Designing a nanobody against a BLUF domain protein

The target is a BLUF domain-containing protein from Amaricoccus sp.: MQLVYVSTAAETLRPADLDAIAEVSRRRNEKAGLTGFLLHQGPRFYGVLEGPTRALFARMEAIVTDPRHRRVVVLREDTVTERRFRNWSFGTLPMVPIRPAQGATVEFIRDFARRM

The starting nanobody, numbered sequentially along its chain: EVQLVESGGGVVQPGGSLRLSCAASGSTFSSNNMAWYRQAPGKQRELVALITSRGNTVSADSVKGRFTISRVNAKDTVYLQMNSLRPEDTALYYCYMAPVIYGEYEDYWGQGTLVTVSS

Folding the sequences together gives this model.
């Protein structure tokens, strides 16, 4: 299973919070056998998770209740035969270019996921 | 063009049950994830439950075991079965859908249905 989601970062989120998110998420995702990435760009998080369906959705329950973001939207849910990522990682884009269409946002996540 | 119409809210005693319904129009319902959110007075809108187009579900810890989200794609309708209601469940409940159209997504909210749990 591969899941792509987007969320809105909490307005009180500080740079140290991003480091904590990356560290805890890497540890928990590895323990659950999940691979993928989490991208922070502007007010948004873009997530990709890959792995066994049960483990993935158990992890998603913790993700959707995390107060460090809100309004989690699942953009894609695909059954996959092989993983696109060897591990789970985190990245931040420091600048949002002149706002692309919402479709360009979804396509950007997919392209970014392919390069990792 | 997407319209979401909620129904089923009302006043109920603690321990009671309600079933909320949300009828969707103007989009391919079966391809979209659906969710219920709620907003209590003085609080931010929070996720209650989400159901994916493939039928996988996620629920907030506060309602786990008490509320069940479901969907009937033939009716373009998502439901929230609410059991063992408590006063803290009092809120305006919103249906939510974010279809991806031409590679974009847009937020669509219903107008909300009020649930009041009081003796």
């Amino acid at each position: 299973m591969q899941l792509v989601y987007v969320s809105t970062a909490a307005e009180t989120l500080r740079p140290a919070d991003l480091d904590a998110i990356a560290e805890v998420s890497r540890r928990r995702n590895e323990k659950a056998g999940l691979t993928g990435f989490l991208l922070h760009q502007g007010p948004r998080f873009y997530g990709v998770l890959e792995g066994p369906t049960r483990a993935l959705f158990a992890r998603m329950e913790a993700i959707v209740t995390d107060p460090r973001h809100r309004r989690v939207v699942v953009l894609r849910e695909d059954t996959v035969t092989e993983r696109r990522f060897r591990n789970w990682s985190f990245g931040t884009l420091p600048m949002v270019p002149i706002r692309p269409a919402q479709g360009a946002t979804v396509e950007f996540i997919r392209d970014f996921a392919r390069r990792m | 063009e997407v319209q979401l119409v909620e129904s089923g809210g009302g006043v109920v005693q603690p321990g009671g049950s309600l079933r909320l319904s949300c009828a969707a129009s103007g989009s391919t319902f079966s391809s979209n994830n659906m969710a219920w959110y709620r907003q209590a007075p003085g609080k931010q809108r929070e996720l209650v439950a989400l159901i994916t187009s493939r039928g996988n579900t996620v629920s907030a810890d506060s309602v786990k075991g008490r509320f069940t989200i479901s969907r009937v794609n033939a009716k373009d309708t998502v439901y929230l079965q609410m059991n063992s209601l408590r006063p803290e469940d009092t809120a305006l409940y919103y249906c939510y859908m974010a279809p991806v159209i031409y590679g974009e997504y847009e937020d669509y909210w219903g107008q909300g249905t009020l649930v009041t749990v009081s003796s």

None of these binders has been made or tested, so every structure and binding effect described here is a prediction.

1. What is the net effect on predicted binding when the starting design takes N33→F, V58→N, V100→T and E106→H? A large loss, with no reliable pose. In the starting binder, N33 in CDR1 hydrogen-bonds to the backbone of target V74, and V58 in CDR2 rests against target M60, E61 and V64. Phenylalanine's side chain cannot make that bond and asparagine is polar for that patch, so either could be responsible. The starting design remains the current lead.

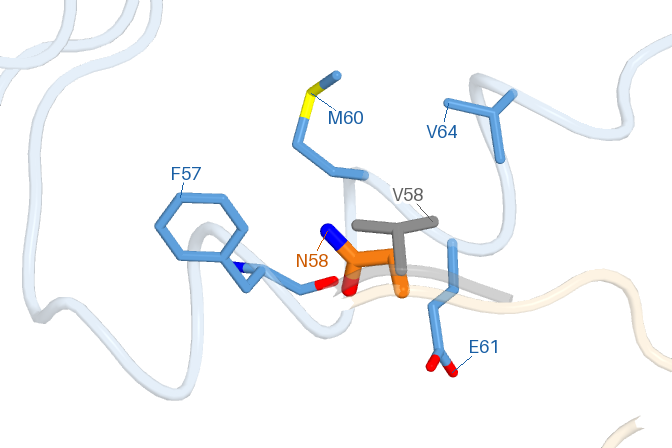
V58→N overlaid on the earlier pose near target F57, M60, E61 and V64, with old side chains gray, new ones orange and target residues blue. Only one of the repeated predictions is pictured each time, with dashes for its possible hydrogen bonds; the text counts only contacts that most of the models share.

2. Could G103→S and Y105→H, both in CDR3, give the binder a tighter hold? No, the predicted hold is looser, and the pose becomes uncertain. The lead's G103 makes a backbone hydrogen bond with the target's own G103, while its Y105 lies against target V6 and L75 and hydrogen-bonds to target R44. Serine may restrict the loop, and histidine offers less hydrophobic surface, but the two effects cannot be separated.

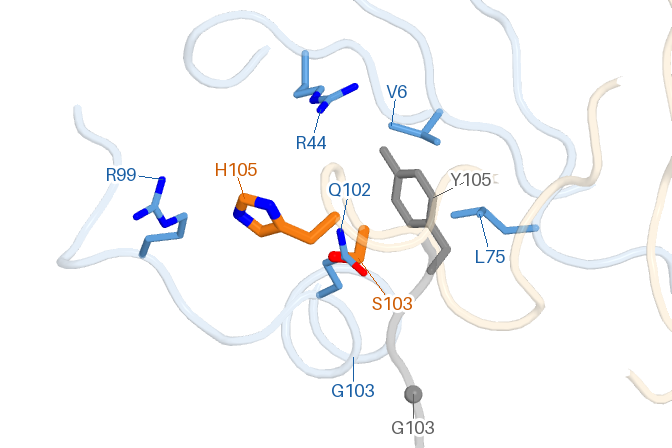
Y105→H and G103→S overlaid on the earlier pose near target V6, R44, L75 and G103.

3. How does a candidate with Y105→D and E106→L bind compared with the current lead? About equally well, by prediction. Aspartate gives up the tyrosine's contacts, and position 106 has no lasting contact either way. Elsewhere, binder A98 leaves target V73, but V58 reaches target F57, and D61 and K64 gain contacts with target T65 and E61, respectively. These gains may offset the losses. The lead is unchanged.

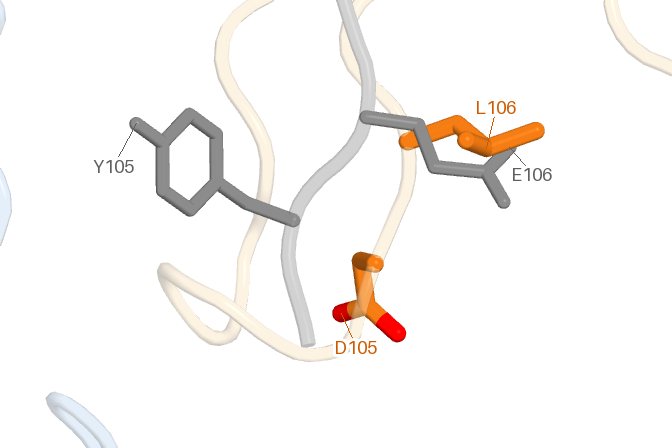
Y105→D and E106→L, with the old binder overlaid on the new pose and no target residue near enough to draw.

4. What do S53→P and V58→F in CDR2 do to modelled binding? They improve it. F58 keeps the valine's contacts with target M60, E61 and V64 and extends to F57, plausibly because a broad ring covers this largely hydrophobic helix face better. Position 53 only grazes target E77 before and after, though proline could help by stiffening the loop. Binder T52 shifts from target F57 to V74, and binder R54 gains a salt bridge with target D78. This candidate becomes the current lead.

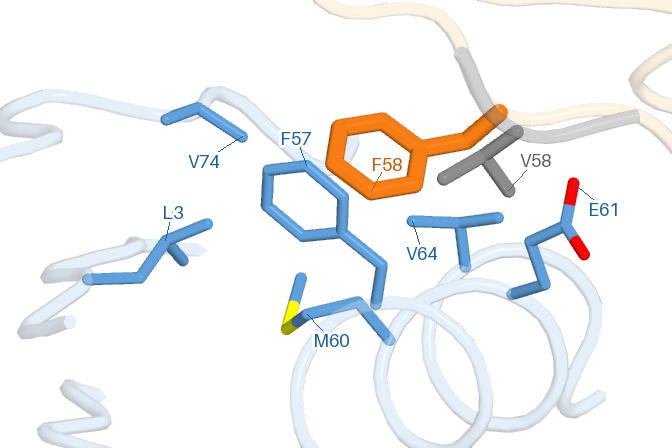
V58→F beside target F57, M60, E61 and V64.

5. What is the likely effect of F58→N and Y102→R? A large predicted loss in binding, with no dependable pose. Binder Y102 has no steady contact to lose, whereas F58 covers the target helix from F57 to V64. Putting a small, polar amide on that surface is the more probable cause.

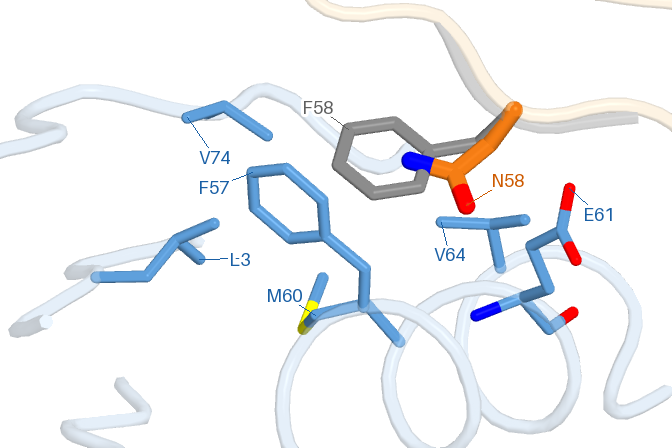
F58→N overlaid on the earlier pose near target F57, M60, E61 and V64.

6. Where does computed binding end up after T52→K and N56→Y? Far below the lead's, and the model cannot place the binder with confidence. The lead's T52 and N56 both hydrogen-bond to target E77, while touching target V74 and F57, respectively. Lysine might seem a natural partner for a glutamate, but these short polar side chains probably fit where longer ones would crowd.

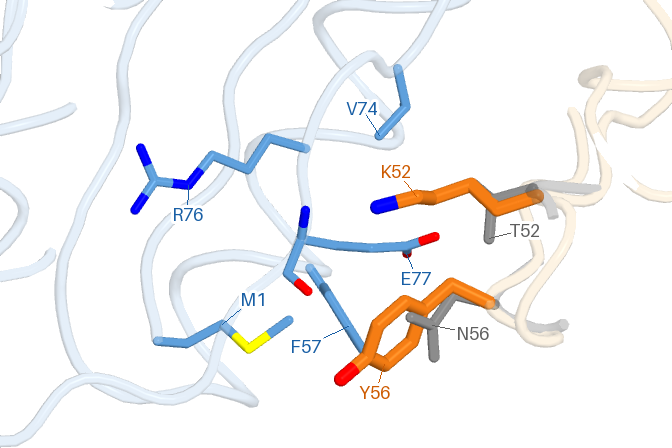
T52→K and N56→Y overlaid on the earlier pose near target F57, V74 and E77.

7. Could Y96→V and I101→R in CDR3 tighten the binder's grip? No, the predicted grip is much looser. Valine loses the tyrosine's faint contact with target R71 and V73, and arginine merely brushes target Q102, where isoleucine had no regular partner. Such small contact differences do not explain so large a drop.

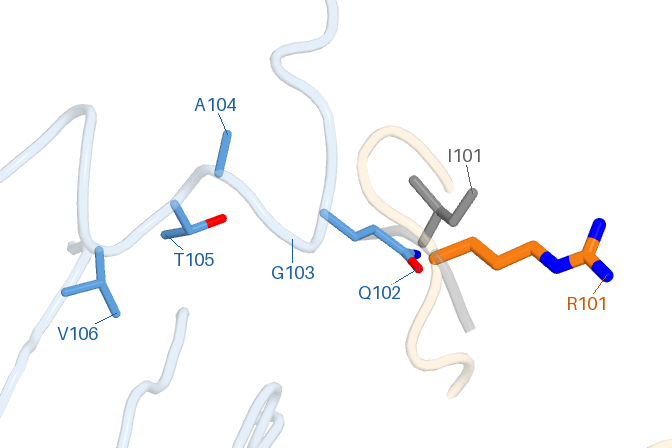
I101→R near target Q102, G103 and A104.

8. How does a candidate carrying N56→Y, F58→L, S59→E and Y102→H compare with the current lead? It is predicted to bind far more weakly, without a settled pose. The changes remove the binder amide that bonds to target E77 and the ring that covers the target helix. The lead's S59 also bonds through its backbone to target E61, so a glutamate there could bring like charges together. Any of these may contribute.

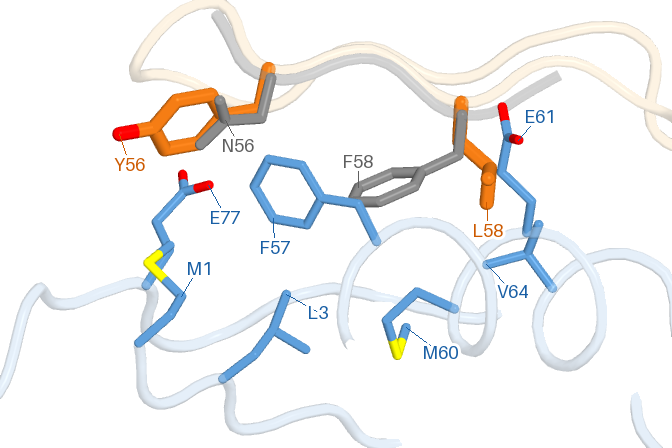
F58→L and N56→Y overlaid on the earlier pose near target F57, M60, V64 and E77.

9. And what about L50→I, T52→V, F58→P and D107→S? They severely impair modelled binding, and no trustworthy pose emerges. Binder L50 has only glancing contacts, but the other three positions are well engaged. Valine lacks the hydroxyl that T52 offers target E77, proline cannot cover the helix as F58 does, and serine cannot replace D107's salt bridge with target R71. The blame cannot be assigned to one change.

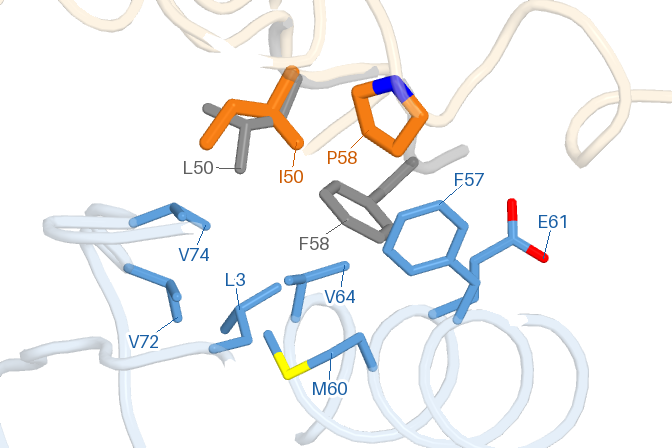
F58→P and L50→I overlaid on the earlier pose near target F57, M60, V64 and V74.

10. What should we expect from N33→Y and F58→Y? A large predicted loss, with the binder's placement left uncertain. The lead's N33 sits against target V73 and V74 and bonds to the V74 backbone, a spot that may be too tight for a ring. At binder position 58, tyrosine adds only a hydroxyl, but burying it against a hydrophobic patch could also be costly.

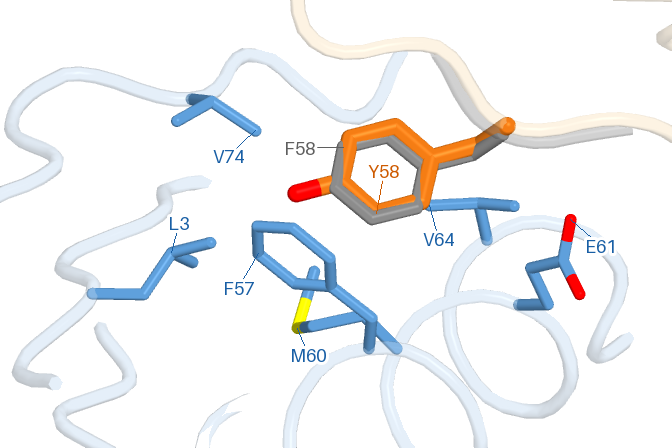
F58→Y overlaid on the earlier pose near target F57, M60, E61 and V64.

11. What is the net result of R54→P and S59→Q in CDR2? A loss in predicted binding. Binder Q59 retains the backbone hydrogen bond to target E61. P54 still touches target E77, but the arginine's hydrogen bonds to it and its salt bridge with target D78 are gone. Proline has neither a backbone NH nor a charge, which makes it the likelier cause.

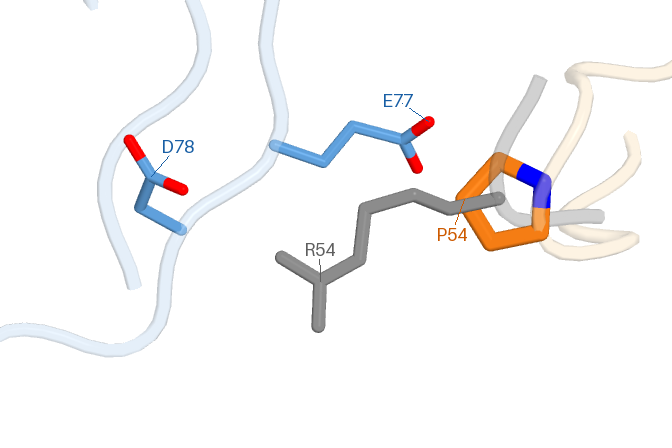
R54→P beside target E77 and D78.

12. Could N33→Q and R54→K strengthen the binder's hold? Yes, the computed hold is tighter. Glutamine keeps the hydrogen bond to the backbone of target V74 and, being longer, also reaches the backbone of target V72. Lysine preserves the arginine's interactions with target E77 and D78, and binder W109 now leans on target R71. The extra reach at position 33 is an appealing explanation, though it is not tested alone. This candidate takes over as the current lead.

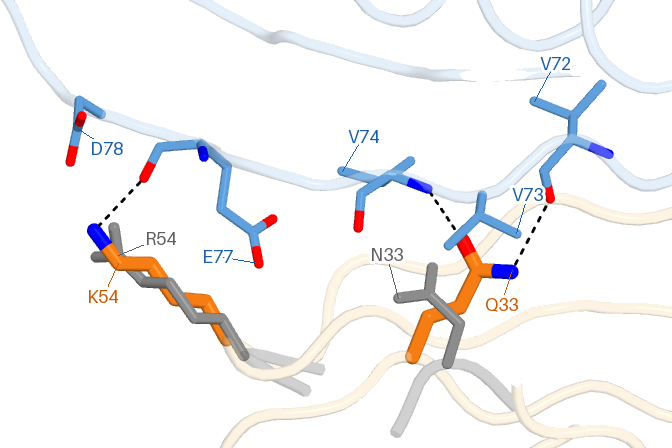
R54→K and N33→Q beside target V72, V73, V74, E77 and D78.

13. How does the binder fare with T52→Y and P53→R? It is predicted to bind far more weakly than the lead, and its pose is unresolved. Binder P53 hardly meets the target, but T52 nestles against target V74 and E77 and hydrogen-bonds to the latter. Tyrosine also carries a hydroxyl, yet holds it much farther out on a bulky ring that probably does not fit.

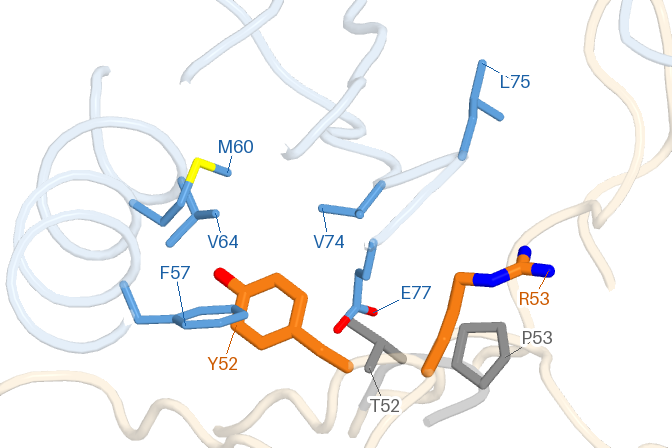
T52→Y and P53→R near target F57, V74 and E77.

14. What do F58→D and Y105→D mean for binding? They sharply impair it in the prediction, leaving no credible pose. The lead's Y105 rests on target V6 and L75, but aspartate there was tolerated in candidate 3, on a different background. Suspicion therefore falls more on binder position 58, where a negative charge would face hydrophobic residues and the acidic target E61.

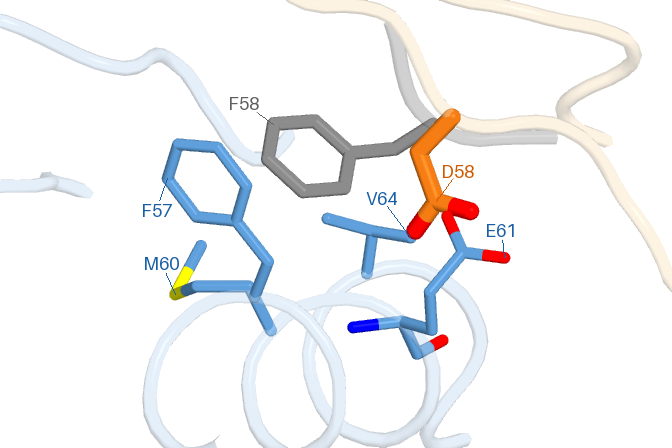
F58→D overlaid on the earlier pose near target F57, M60, E61 and V64.

15. What is the likely effect of P99→V, Y102→R, E104→D and D107→E, all in CDR3? A predicted gain in binding. Binder D104 forms a salt bridge with target R44 that the glutamate did not make, and E107 maintains the one with target R71. V99 has no steady contact and R102 only skims target G103. Binder V100 now settles against target L75, while L50 leaves target V64. Better charge pairing and a reshaped loop may both contribute. All four changes go into the new current lead.

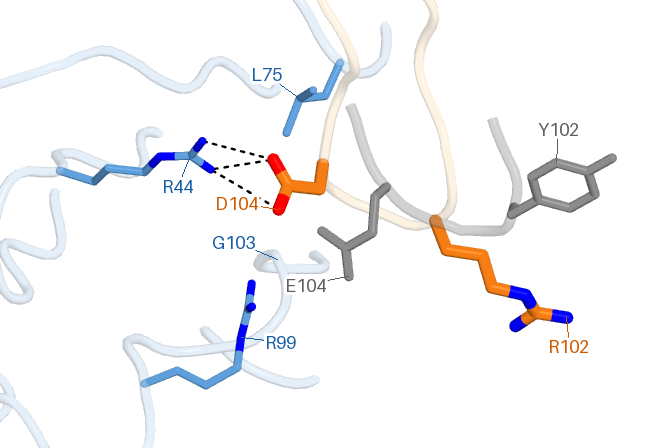
E104→D and Y102→R near target R44, L75 and G103, with the old binder overlaid on the new pose.

16. Where do S59→L and Y105→S leave predicted binding? At a net loss. Binder L59 keeps the backbone bond to target E61, but S105 touches only target V73, whereas the tyrosine also reached V6. Binder F58 slips off target V64 and W109 off target R71, although E107 packs closer to R71. Reduced hydrophobic coverage may account for the decline.

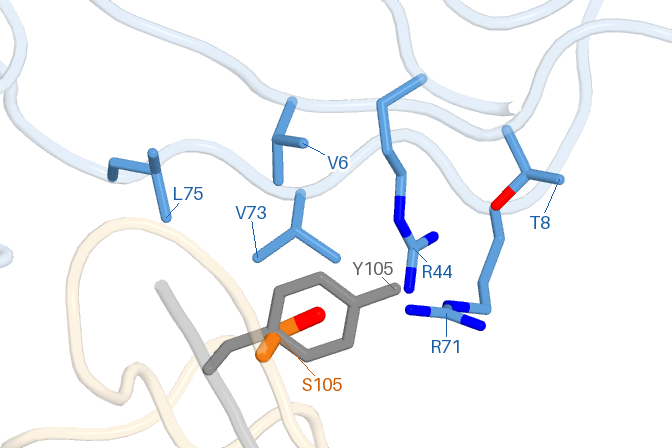
Y105→S near target V6, R44, V73 and L75.

17. Could N56→E and E107→Q secure a firmer hold? No, the modelled hold loosens. Binder E56 still touches target F57 but loses the hydrogen bond to target E77, now a neighbor of like charge. Neutral Q107 gives up the salt bridge with target R71. Each change swaps an amide and an acid, and each appears to spoil a polar pairing.

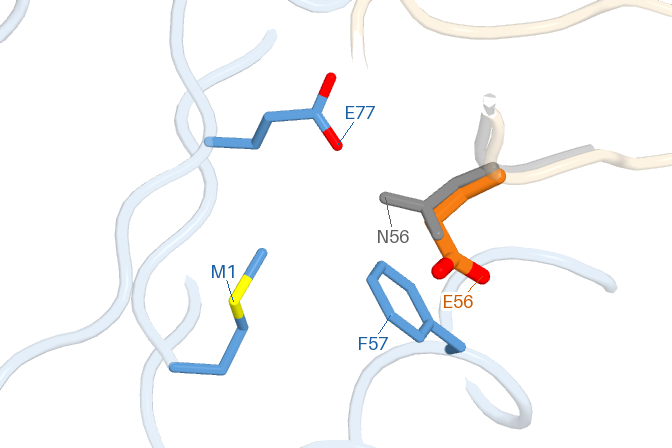
N56→E beside target M1, F57 and E77.

18. How does a candidate with Q33→S and V100→K measure up to the current lead? It is expected to bind much more weakly. Binder S33 still bonds to the backbone of target V74 but no longer reaches V72 or V73. K100 scarcely touches target L75, where valine made a good hydrophobic contact. Serine seems too short and lysine too polar, though their shares are unknown.

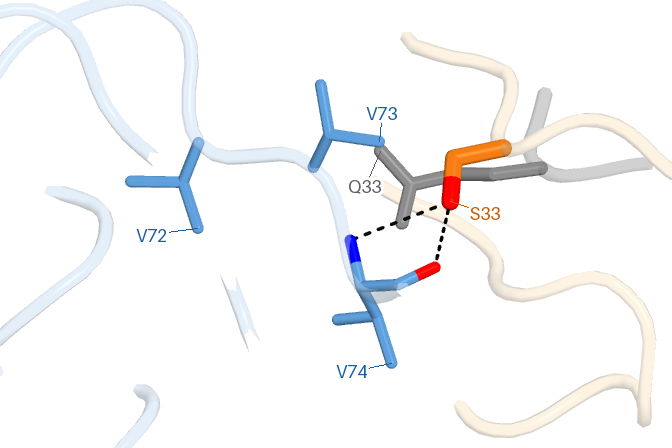
Q33→S beside target V72, V73 and V74.

19. What do Q33→L, F58→Y, G103→V and D104→G do to computed binding? They impair it greatly. Binder L33 lies against target V73 and V74 but loses the hydrogen bonds to the target backbone. Y58 no longer contacts target F57, and G104 drops the salt bridge with target R44. Binder V103 gains a contact with target Q102 and Y105 bonds to target R44, evidently without making up the difference.

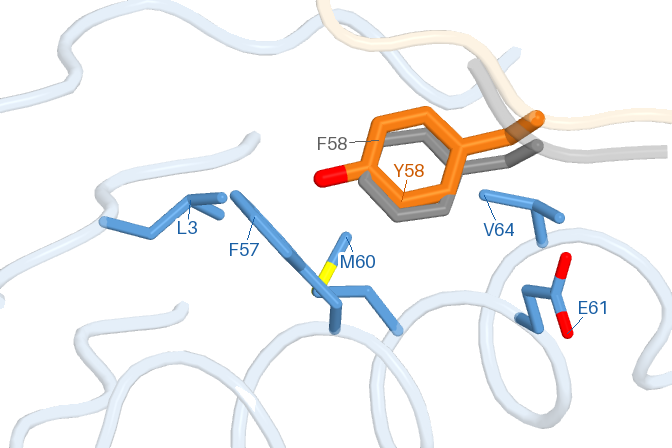
F58→Y beside target F57, M60, E61 and V64.

The best design overall is candidate 15, which also carries the changes from candidates 4 and 12. It has a confidently modelled interface and is predicted to bind far better than the starting design.

Its sequence: EVQLVESGGGVVQPGGSLRLSCAASGSTFSSNQMAWYRQAPGKQRELVALITPKGNTFSADSVKGRFTISRVNAKDTVYLQMNSLRPEDTALYYCYMAVVIRGDYEEYWGQGTLVTVSS

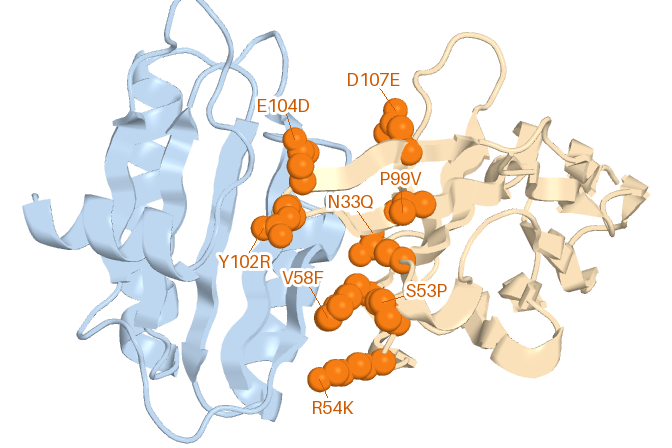
The final complex, with the target pale blue, the binder pale orange and side chains that differ from the start as orange spheres.

What does this target want from a binder? The predictions favor phenylalanine at binder position 58, covering target F57, M60, E61 and V64, and glutamine at 33, bonding to the backbone of target V72 and V74. Around target E77, they favor the short polar side chains of binder T52 and N56, with lysine or arginine at 54. In CDR3, they favor acids at 104 and 107 to meet target R44 and R71, and valine at 100 against target L75. Binder Y105 adds useful coverage of target V6 and V73, though an early candidate does as well without it.

The predictions discourage polar or charged residues at binder position 58, where leucine and proline also appear only in weaker candidates. They likewise weigh against bulky side chains at 52 and 56, an acid at 56, proline at 54, rings or leucine at 33, and removing the charges at 104 and 107. Because every candidate combines changes, these preferences are inferences from the overall pattern.